# Designing a minibinder for a Lactobacillus S-layer protein

The target is the S-layer protein C-terminal domain-containing protein of Lactobacillus acetotolerans, possibly just one domain of it.

Target sequence: MKANNFTKVAYPDLANSELSPNAKQDSNKAFTVKALKHNAYLYNQEGKRANKVILNLNSKVKTYGTKTINGRKFYVADNNYYIAAGNIDATKRKLTHNAYVYSQYGNRLGRKVVKQYQVVGTYGDPVGIHGKSYYIIGSGRYLKRANFETR

Starting binder: MEDVYWQFLIEVKGKDYFLKIYENPEGMLIAEGYTYKEGKEKDLLYKKSASKKEESMMSIVEEFISFLEKLNQ

Co-folded model of the target and the binder:
């Protein structure tokens, strides 16, 4: 049983040949701590997955600004890793239907309803829970993707 | 100072594990590895501290994966 939909992929070269034995943390660089709101892959400078590890939501990581790679916005992390910005920053989306709020397990959270036409922040790509697709809107709070569609 | 921590869900040989790495005020990285079951970290099975002068977060992740590979031989 898996709570999150991360899949195993073939690794690129994990030994980053551009990093020397001195590629330790740069402790003098200004940073901002950010919380992940969605599970995230670690990307390299070319915008490709650097390894098969998944950085879990609720991580709090040092970030060193943002960068656009191949049209995608990333936060710059330690050790020349990059994290897709949508996993940290909300994307505003407008509901087309009333929506129940669900837990990370797909259980309805009581009678909570977000009204049609409200704008909510979502984080990252939709996640699958028991065959249905959801957007994450906050800690333990999910809305079905179908309620943002025109039908 | 803001708490800084990285959390990793790691699969080795069909089993799930959870690794949490903290950075303490002295600049040490503290790693704790757990079995992971039904969306929760369960049993602590790995603990390590390392100076940031000597190791990066990802080198600690690689060491944990190596530990898990040996554990599951």
């Amino acid at each position: 049983m898996k709570a999150n939909n991360f899949t195993k992929v073939a690794y690129p070269d994990l030994a980053n040949s551009e990093l020397s034995p001195n590629a330790k943390q740069d402790s003098n660089k200004a940073f901002t701590v950010k919380a992940l709101k969605h599970n995230a892959y670690l990307y390299n400078q070319e915008g490709k997955r650097a390894n098969k590890v998944i950085l879990n939501l609720n991580s709090k990581v040092k970030t060193y600004g943002t960068k656009t790679i191949n049209g995608r916005k990333f936060y710059v992390a330690d050790n020349n890793y990059y994290i897709a910005a949508g996993n940290i920053d909300a994307t505003k989306r407008k509901l087309t239907h009333n929506a129940y709020v669900y837990s990370q397990y797909g259980n309805r959270l009581g009678r909570k309803v977000v009204k049609q036409y409200q704008v909510v922040g979502t984080y990252g790509d939709p996640v699958g829970i028991h065959g249905k697709s959801y957007y994450i809107i906050g800690s333990g709070r999910y809305l079905k993707r179908a309620n943002f569609e025109t039908r | 100072m803001e708490d800084v921590y990285w959390q990793f869900l790691i699969e080795v040989k069909g089993k799930d594990y959870f690794l949490k790495i903290y950075e303490n005020p002295e600049g040490m990285l503290i790693a704790e590895g757990y079995t992971y079951k039904e969306g929760k970290e369960k049993d602590l099975l790995y603990k390590k501290s390392a100076s940031k002068k000597e190791e990066s977060m990802m080198s600690i992740v690689e060491e944990f994966i190596s530990f898990l590979e040996k554990l599951n031989q």

Every structure and every verdict on binding here comes from computation rather than experiment.

1. What do E23R, in the binder's second strand, and K53T, in a loop, do to the starting design, our first incumbent? The predicted effect is negative, and the mutant cannot be placed reliably on the target. Binder Glu23 forms a salt bridge with target Lys62, so arginine plausibly turns attraction into repulsion. Binder Lys53 has no lasting contact to lose, though neither replacement is tested alone.

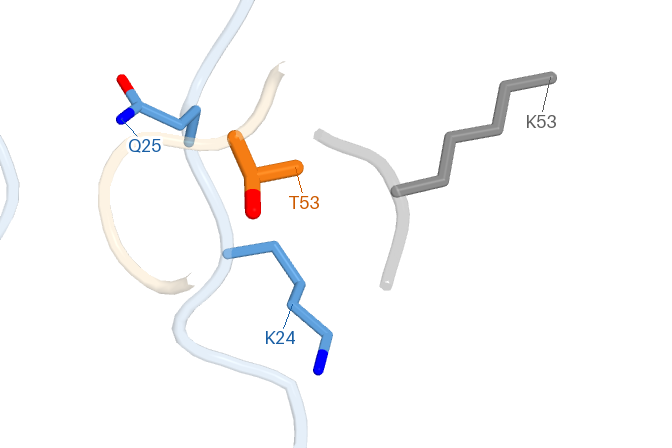
K53T overlaid on the earlier pose near target Lys24 and Gln25, with the old side chain gray, the new one orange and target residues blue. The close-ups each come from a single predicted structure, whose polar contacts are dashed; the discussion ignores those that don't recur across predictions.

2. How does E23R fare alongside E2M and Y5N? The trio is predicted to impair binding, again leaving the pose uncertain. Besides the salt bridge, it disturbs binder Glu2, which rests against target Val33, and binder Tyr5, which lies along target Ser59 and Lys60 and hydrogen-bonds to the backbones of Asn58 and Lys60. Asparagine offers less surface and favors strands less than tyrosine, which may add to the loss.

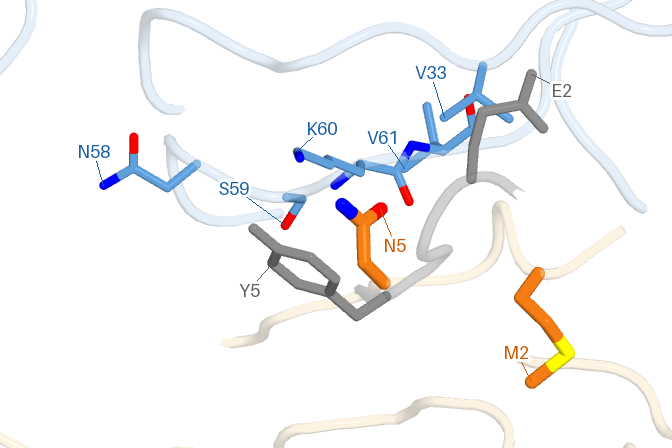
Y5N and E2M overlaid on the earlier pose, with target Val33, Asn58, Ser59 and Lys60.

3. What follows from Y46W, in the fifth strand, and S56T, in a loop? The pair is predicted to boost binding, and this mutant becomes the incumbent. Binder Ser56 only grazes target Asn79, whereas threonine, with its extra methyl group, settles against both Ala23 and Asn79. The pose shifts, and binder Lys52 gains a salt bridge with target Asp78. Neither residue at binder position 46 holds a contact, so Thr56 is the likelier contributor, though that is unproven.

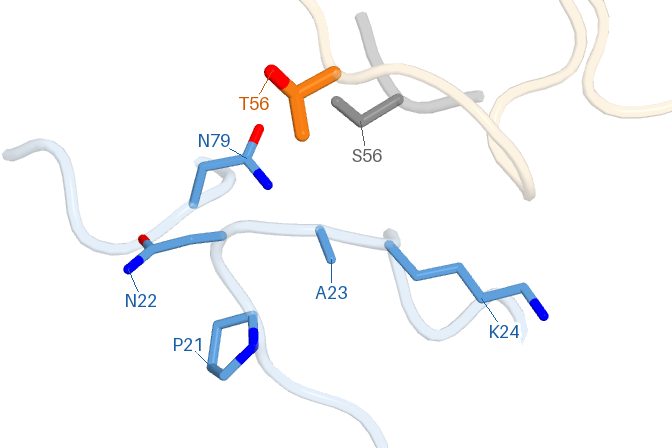
S56T among target Pro21, Asn22, Ala23, Lys24 and Asn79.

4. Where do D3Y, in the opening loop, and F18N, in the second strand, lead? They are computed to be unfavorable. Binder position 3 stays marginal, but Asn18 gives up the contact that the phenylalanine ring makes with target Asn56. Binder Leu9 meets that residue in the shifted pose, while the bridge from binder Lys52 to target Asp78 breaks.

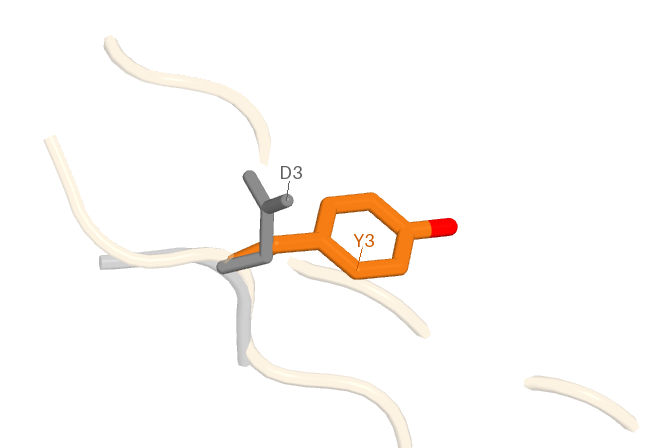
D3Y, with the old binder overlaid on the new pose and no target residue near enough to draw.

5. What about W6V alone, in the first strand? It is predicted to be very harmful, and no dependable pose emerges. Binder Trp6 lies against target Leu55 and Val61. Valine is also hydrophobic, but it is short and branches next to the backbone, so it may fit this spot poorly in the present design.

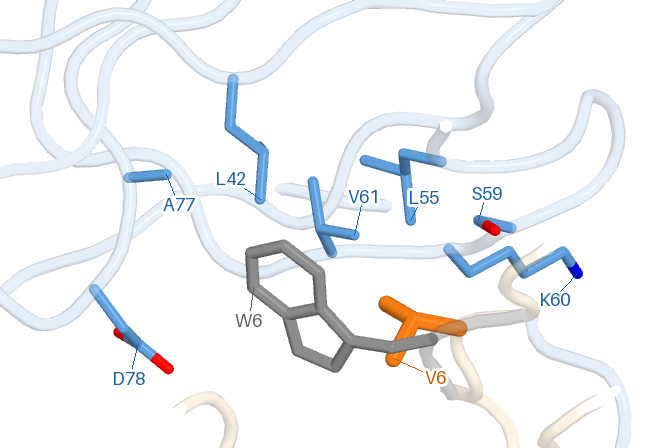
W6V overlaid on the earlier pose, with target Leu55, Ser59, Lys60 and Val61.

6. How do E2T, D3E and E23L play out? They are predicted to diminish binding sharply, with the binder's placement unresolved. Binder Glu2 and Asp3 only brush the target, around Val33 and Lys60. Leucine at 23 removes a like-charge pairing with target Asp78 but also the salt bridge with Lys62, a possible cost that cannot be separated from the other replacements.

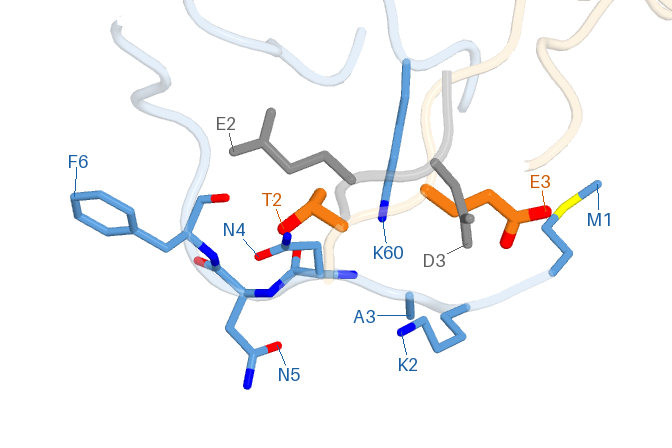
E2T and D3E overlaid on the earlier pose, with target Met1 through Phe6 and Lys60.

7. What happens when F8H and L9E, in the first strand, join E23R? The predicted effect is strongly negative, and the complex cannot be modelled with confidence. Binder Phe8 covers target Val53 and Leu55, and binder Leu9 pairs its backbone with target Ile54. A polar ring may suit that greasy patch badly, but E23R has accompanied losses before and could be responsible.

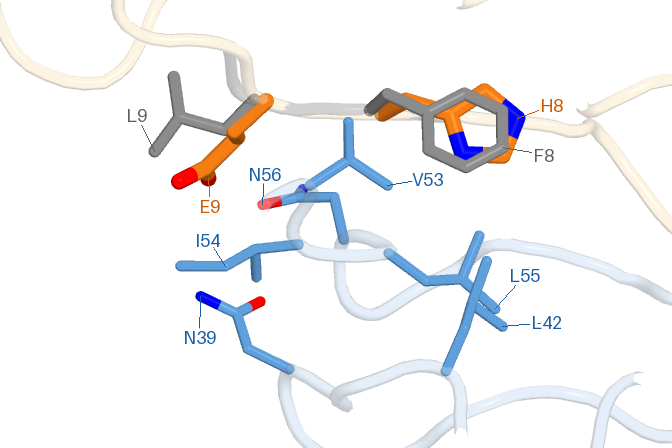
F8H and L9E overlaid on the earlier pose, with target Val53, Ile54, Leu55 and Asn56.

8. What does F18G do by itself? It is predicted to impair binding. As with asparagine here, the contact with target Asn56 disappears, the pose moves, and binder Lys52 parts from target Asp78. Relief of the repulsion between binder Glu23 and that aspartate does not compensate. The ring seems useful, whether by touching the target or by steadying the binder's sheet.

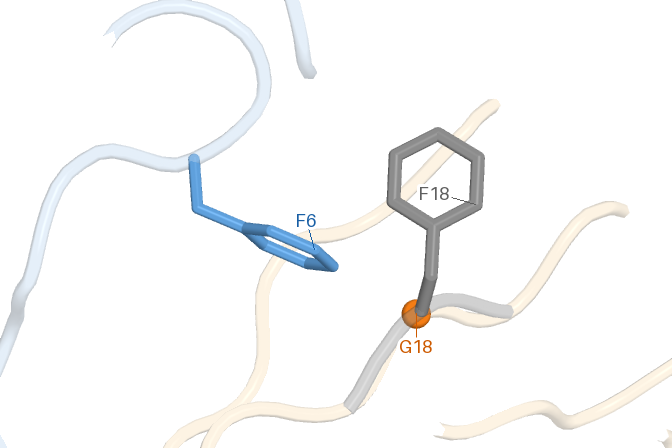
F18G, with the old binder overlaid on the new pose, and target Phe6.

9. How does the first strand respond to Q7E, F8A and L9N? Together they are predicted to be helpful, giving a new incumbent. Binder Glu7 preserves the backbone bonds to target Asn56 and Ser59 and now also leans on Asn56. Binder Asn9 still pairs with target Ile54 and adds a hydrogen bond to Asn56, which a leucine side chain cannot make. Binder Ala8 keeps target Leu55, while binder Ile10 takes over Val53.

In the shifted pose, binder Thr56 meets target Asp78 and hydrogen-bonds to Asn79. Binder Glu23 loses its bridge to target Lys62, so that bond is dispensable here, and the like-charge pairings of binder Glu23 and Lys52 vanish too. No single replacement can claim the gain.

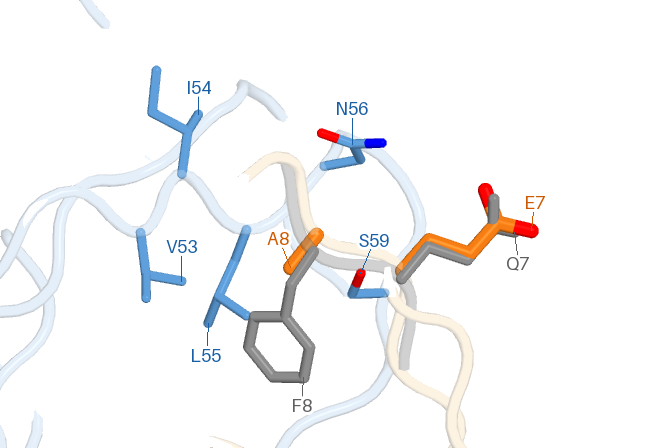
Q7E and F8A, with the old binder overlaid on the new pose, along target Val53 through Asn56 and Ser59.

10. What comes of Y5K, T56L and E62I, spanning strand, loop and helix? The combination is computed to be unfavorable, and the binder adopts a different pose. Binder Lys5 loses the backbone pairing with target Lys60, perhaps through charge repulsion. Binder Leu56 leaves target Asp78 and Asn79 for Val33, Lys60 and Val61. Binder Ile62 touches target Leu42 and Asp78 but cannot reproduce glutamate's hydrogen bond to Tyr81.

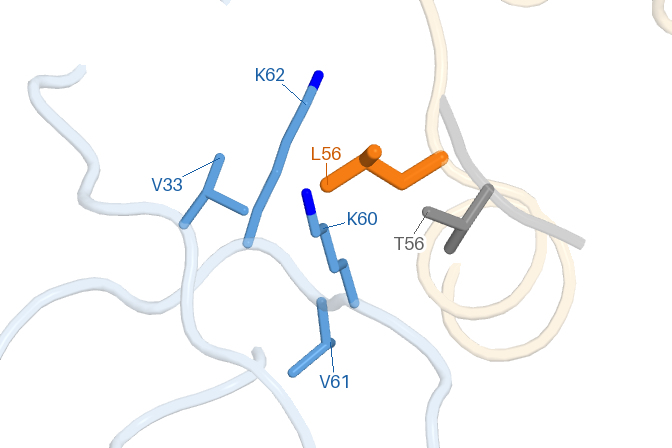
T56L, with the old binder overlaid on the new pose, near target Val33, Lys60, Val61 and Lys62.

11. How does Y5T do with L44F and L45Y, at the start of the fifth strand? The predicted effect is negative. Binder Thr5 retains the backbone pairing with target Lys60, and the new rings only skim target Thr7 and Val9. As the pose moves, binder Val61 reaches target Val53, but binder Asn9 loses its hydrogen bond to target Asn56, possibly the costlier change.

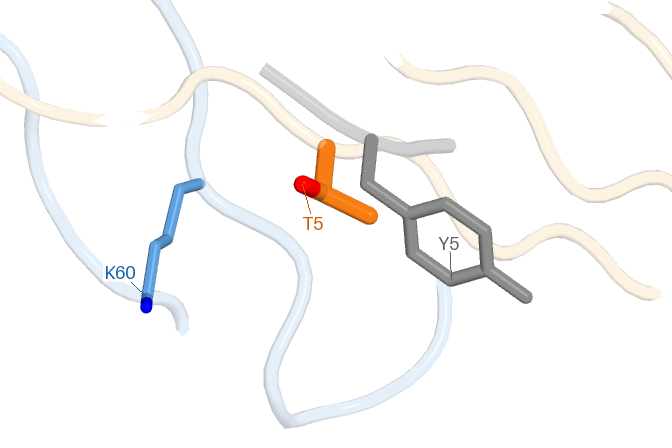
Y5T beside target Lys60.

12. What is the effect of E2W with the first-strand replacements A8R and E11M? They are predicted to diminish binding greatly, and no trustworthy pose remains. Binder Ala8 sits against target Leu55, where a long, charged arginine is probably hard to accommodate. Binder Glu11 pairs its backbone with target Lys52, and binder Glu2 lightly touches target Val33 and Lys60, so losing these acids near lysines could matter too.

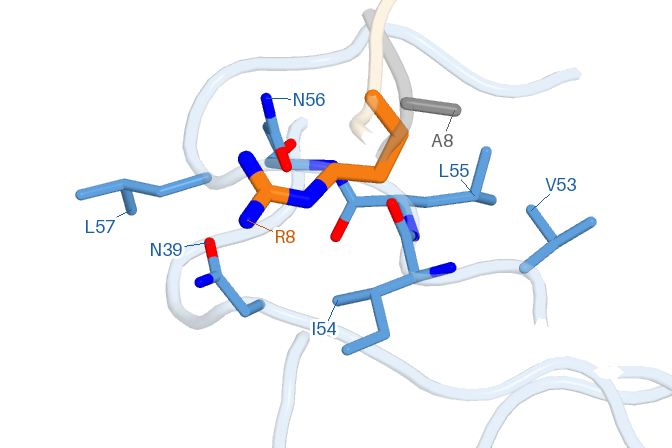
A8R overlaid on the earlier pose, with target Asn39 and Val53 through Leu57.

13. What do D3S and the helix replacement E62V bring? They are predicted to be harmful. Binder Ser3 remains peripheral, brushing target Val33 and Lys60. Binder Glu62 both rests on target Tyr81 and hydrogen-bonds to it, and valine does neither here, which makes it the likelier cause.

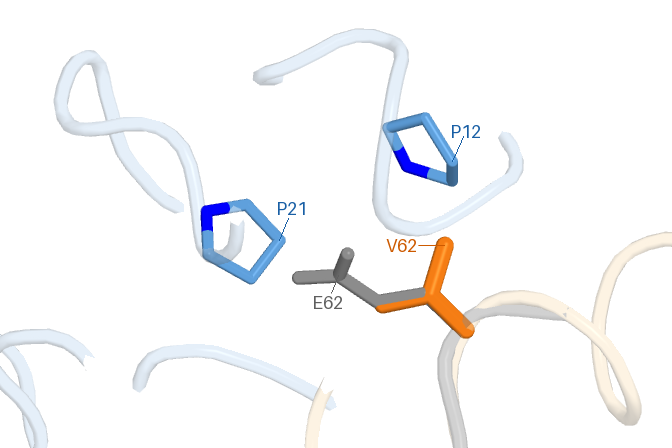
E62V, with the old binder overlaid on the new pose, near target Pro12 and Pro21.

14. How do Y5D, T56W and I65S compare with the incumbent? This mutant is predicted to impair binding. Binder Asp5 keeps the backbone pairing with target Lys60. Binder Trp56 touches target Asn79 but forfeits threonine's hydrogen bond to it and the contact with Asp78, suggesting that bulk is no substitute for a well-placed hydroxyl. In the helix, binder Ser65 still grazes target Val53 but no longer Asn51.

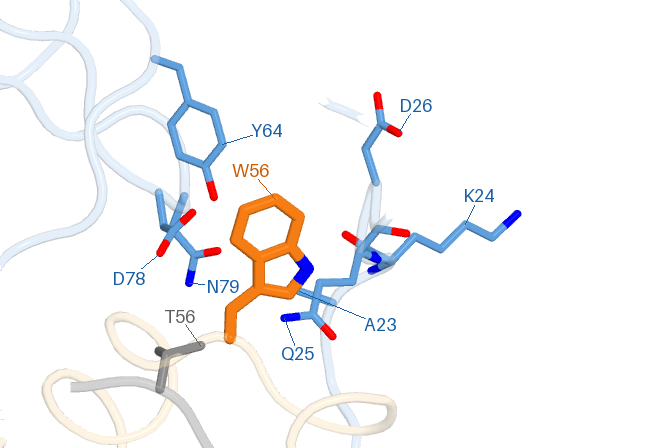
T56W among target Ala23, Lys24, Tyr64, Asp78 and Asn79.

15. What results from I10A, in the first strand, and L44R, in a loop? The pair is computed to be unfavorable. Binder Ala10 still meets target Val53, binder Val61 and Ile65 close in on it, and binder Arg44 just reaches target Tyr11. These contacts do not explain the loss, although alanine offers less hydrophobic surface than isoleucine.

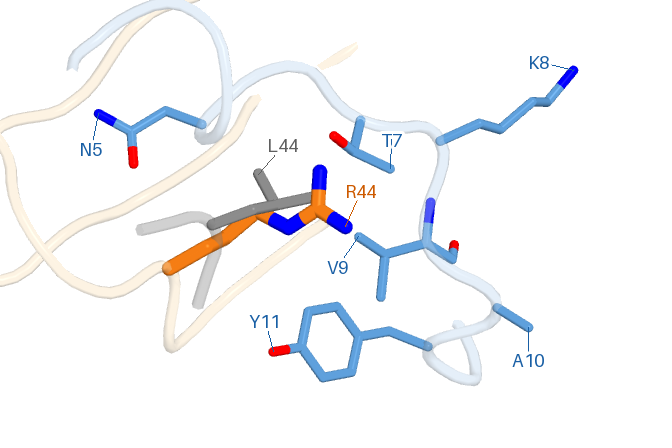
L44R near target Thr7, Lys8, Val9 and Tyr11.

16. What if E2K and E62K reverse two charges? Binding is predicted to diminish. Binder Lys2 drifts off target Val33 and Lys60, and binder Lys62 only grazes target Tyr81, without the hydrogen bond. Binder Tyr5 gains contact with target Asn58 and Ser59, but binder Thr56 and Met58 leave target Asp78. Added positive charge may be unwelcome this close to a lysine-rich surface.

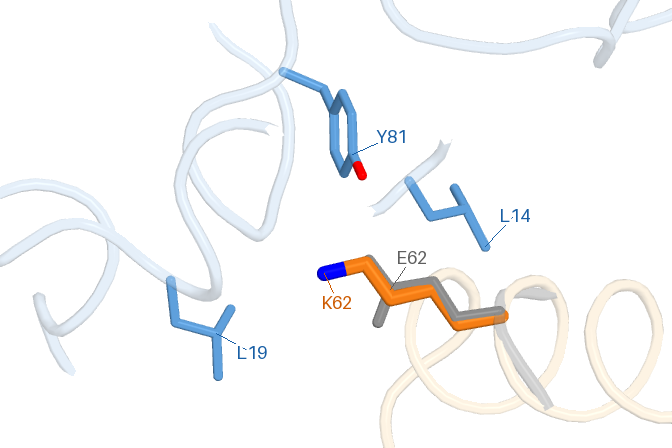
E62K, with the old binder overlaid on the new pose, near target Leu14, Leu19 and Tyr81.

17. How does W6N fare alone? It is predicted to improve binding, and the mutant takes over as incumbent. Binder Trp6 contacts target Leu55 and Val61 and hydrogen-bonds to the Lys60 backbone, while asparagine simply rests against Ser59 in a shifted pose. The contacts do not account for the gain. Valine was tried before binder positions 7 to 9 changed, so the contrast may reflect either that context or the side chain itself.

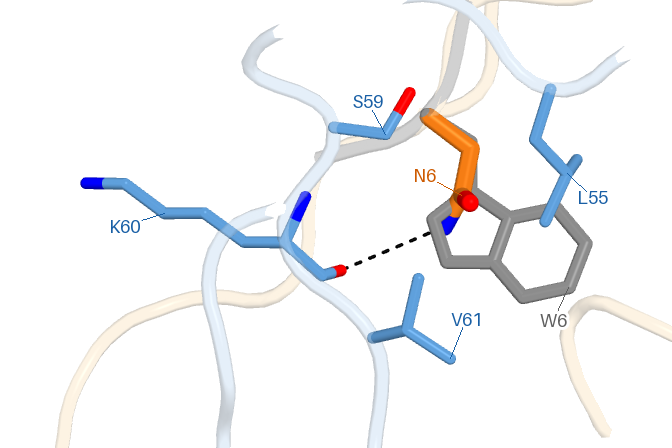
W6N, with the old binder overlaid on the new pose, beside target Leu55, Ser59, Lys60 and Val61.

18. What do M1H and V4A, near the N-terminus, do with the loop replacement E55K? The predicted effect is positive, and all three are carried forward. Binder His1 keeps methionine's contact with target Phe31. Binder Ala4 eases off target Lys62, and binder Glu2 settles against target Val33, perhaps helped by the smaller neighbor. Binder position 55 loses a faint contact with target Lys8, and binder Glu11 loses its backbone pairing with target Lys52. The credit cannot be divided.

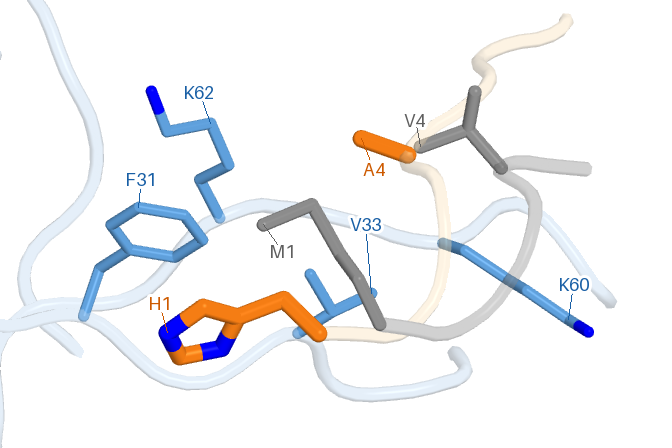
M1H and V4A with target Phe31, Val33, Lys60 and Lys62.

19. What happens with E32Y, in the third strand, and E62V and L71W, in the helix? They are predicted to be harmful. Binder positions 32 and 71 make no lasting target contact before or after. Binder Val62 does touch target Tyr81 this time, but the hydrogen bond is gone, suggesting that contact alone is not enough.

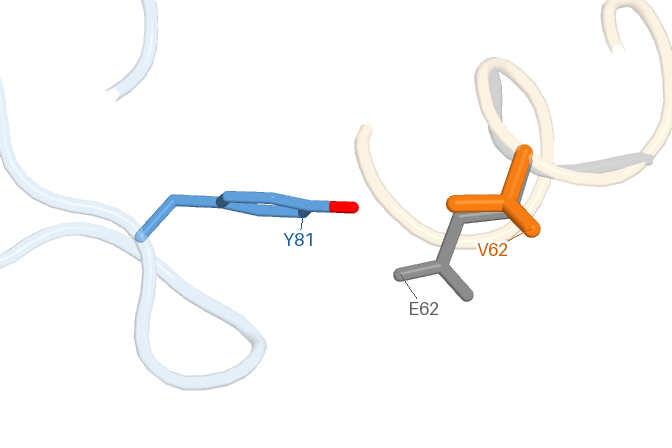
E62V, with the old binder overlaid on the new pose, beside target Tyr81.

The best design overall is mutant 18, which carries M1H, V4A, W6N, Q7E, F8A, L9N, Y46W, E55K and S56T. It is predicted to bind far better than the starting design, with a confidently modelled interface.

Final binder: HEDAYNEANIEVKGKDYFLKIYENPEGMLIAEGYTYKEGKEKDLLWKKSASKKEKTMMSIVEEFISFLEKLNQ

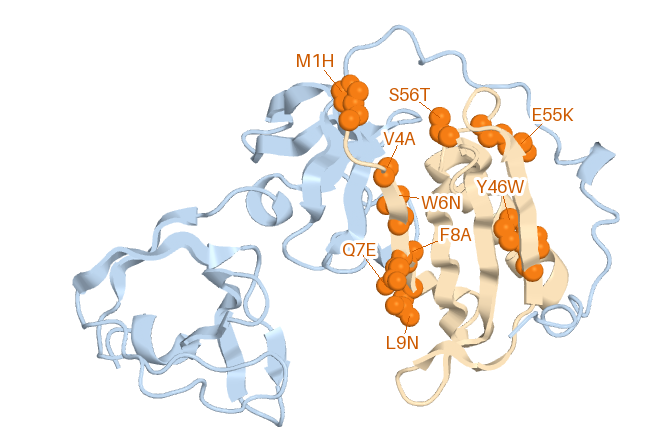
The whole final complex, with the target pale blue, the binder pale orange and side chains that differ from the start as orange spheres.

The predictions favor a binder whose first strand pairs with the target's backbone, with binder Tyr5 at target Lys60, Glu7 at Asn56 and Ser59, and Asn9 at Ile54. Along that strand they favor polar side chains at 7 and 9 beside target Asn56, compact alanine at 8 against Leu55, and isoleucine at 10 over Val53. Asparagine outdoes tryptophan at 6 once the strand is remodelled. At the tip, binder His1 meets target Phe31, and binder Glu2 forms a salt bridge with target Lys60.

On the helix side, the favored design has a small hydroxyl-bearing residue at binder position 56 for target Asn79 and a glutamate at 62 to hydrogen-bond with target Tyr81. Hydrophobic binder Met58 lies against target Leu42, Asp78, Asn79 and Tyr81, and binder Ile65 against target Asn51 and Val53.

The predictions disfavor valine at binder position 6 and removal of the Phe18 ring, both tested alone in earlier designs. With less certainty, since these came in combinations, they also disfavor replacing binder Glu2, Tyr5, Glu23 or Glu62, putting histidine or arginine at 8, and placing bulky hydrophobic residues at 56.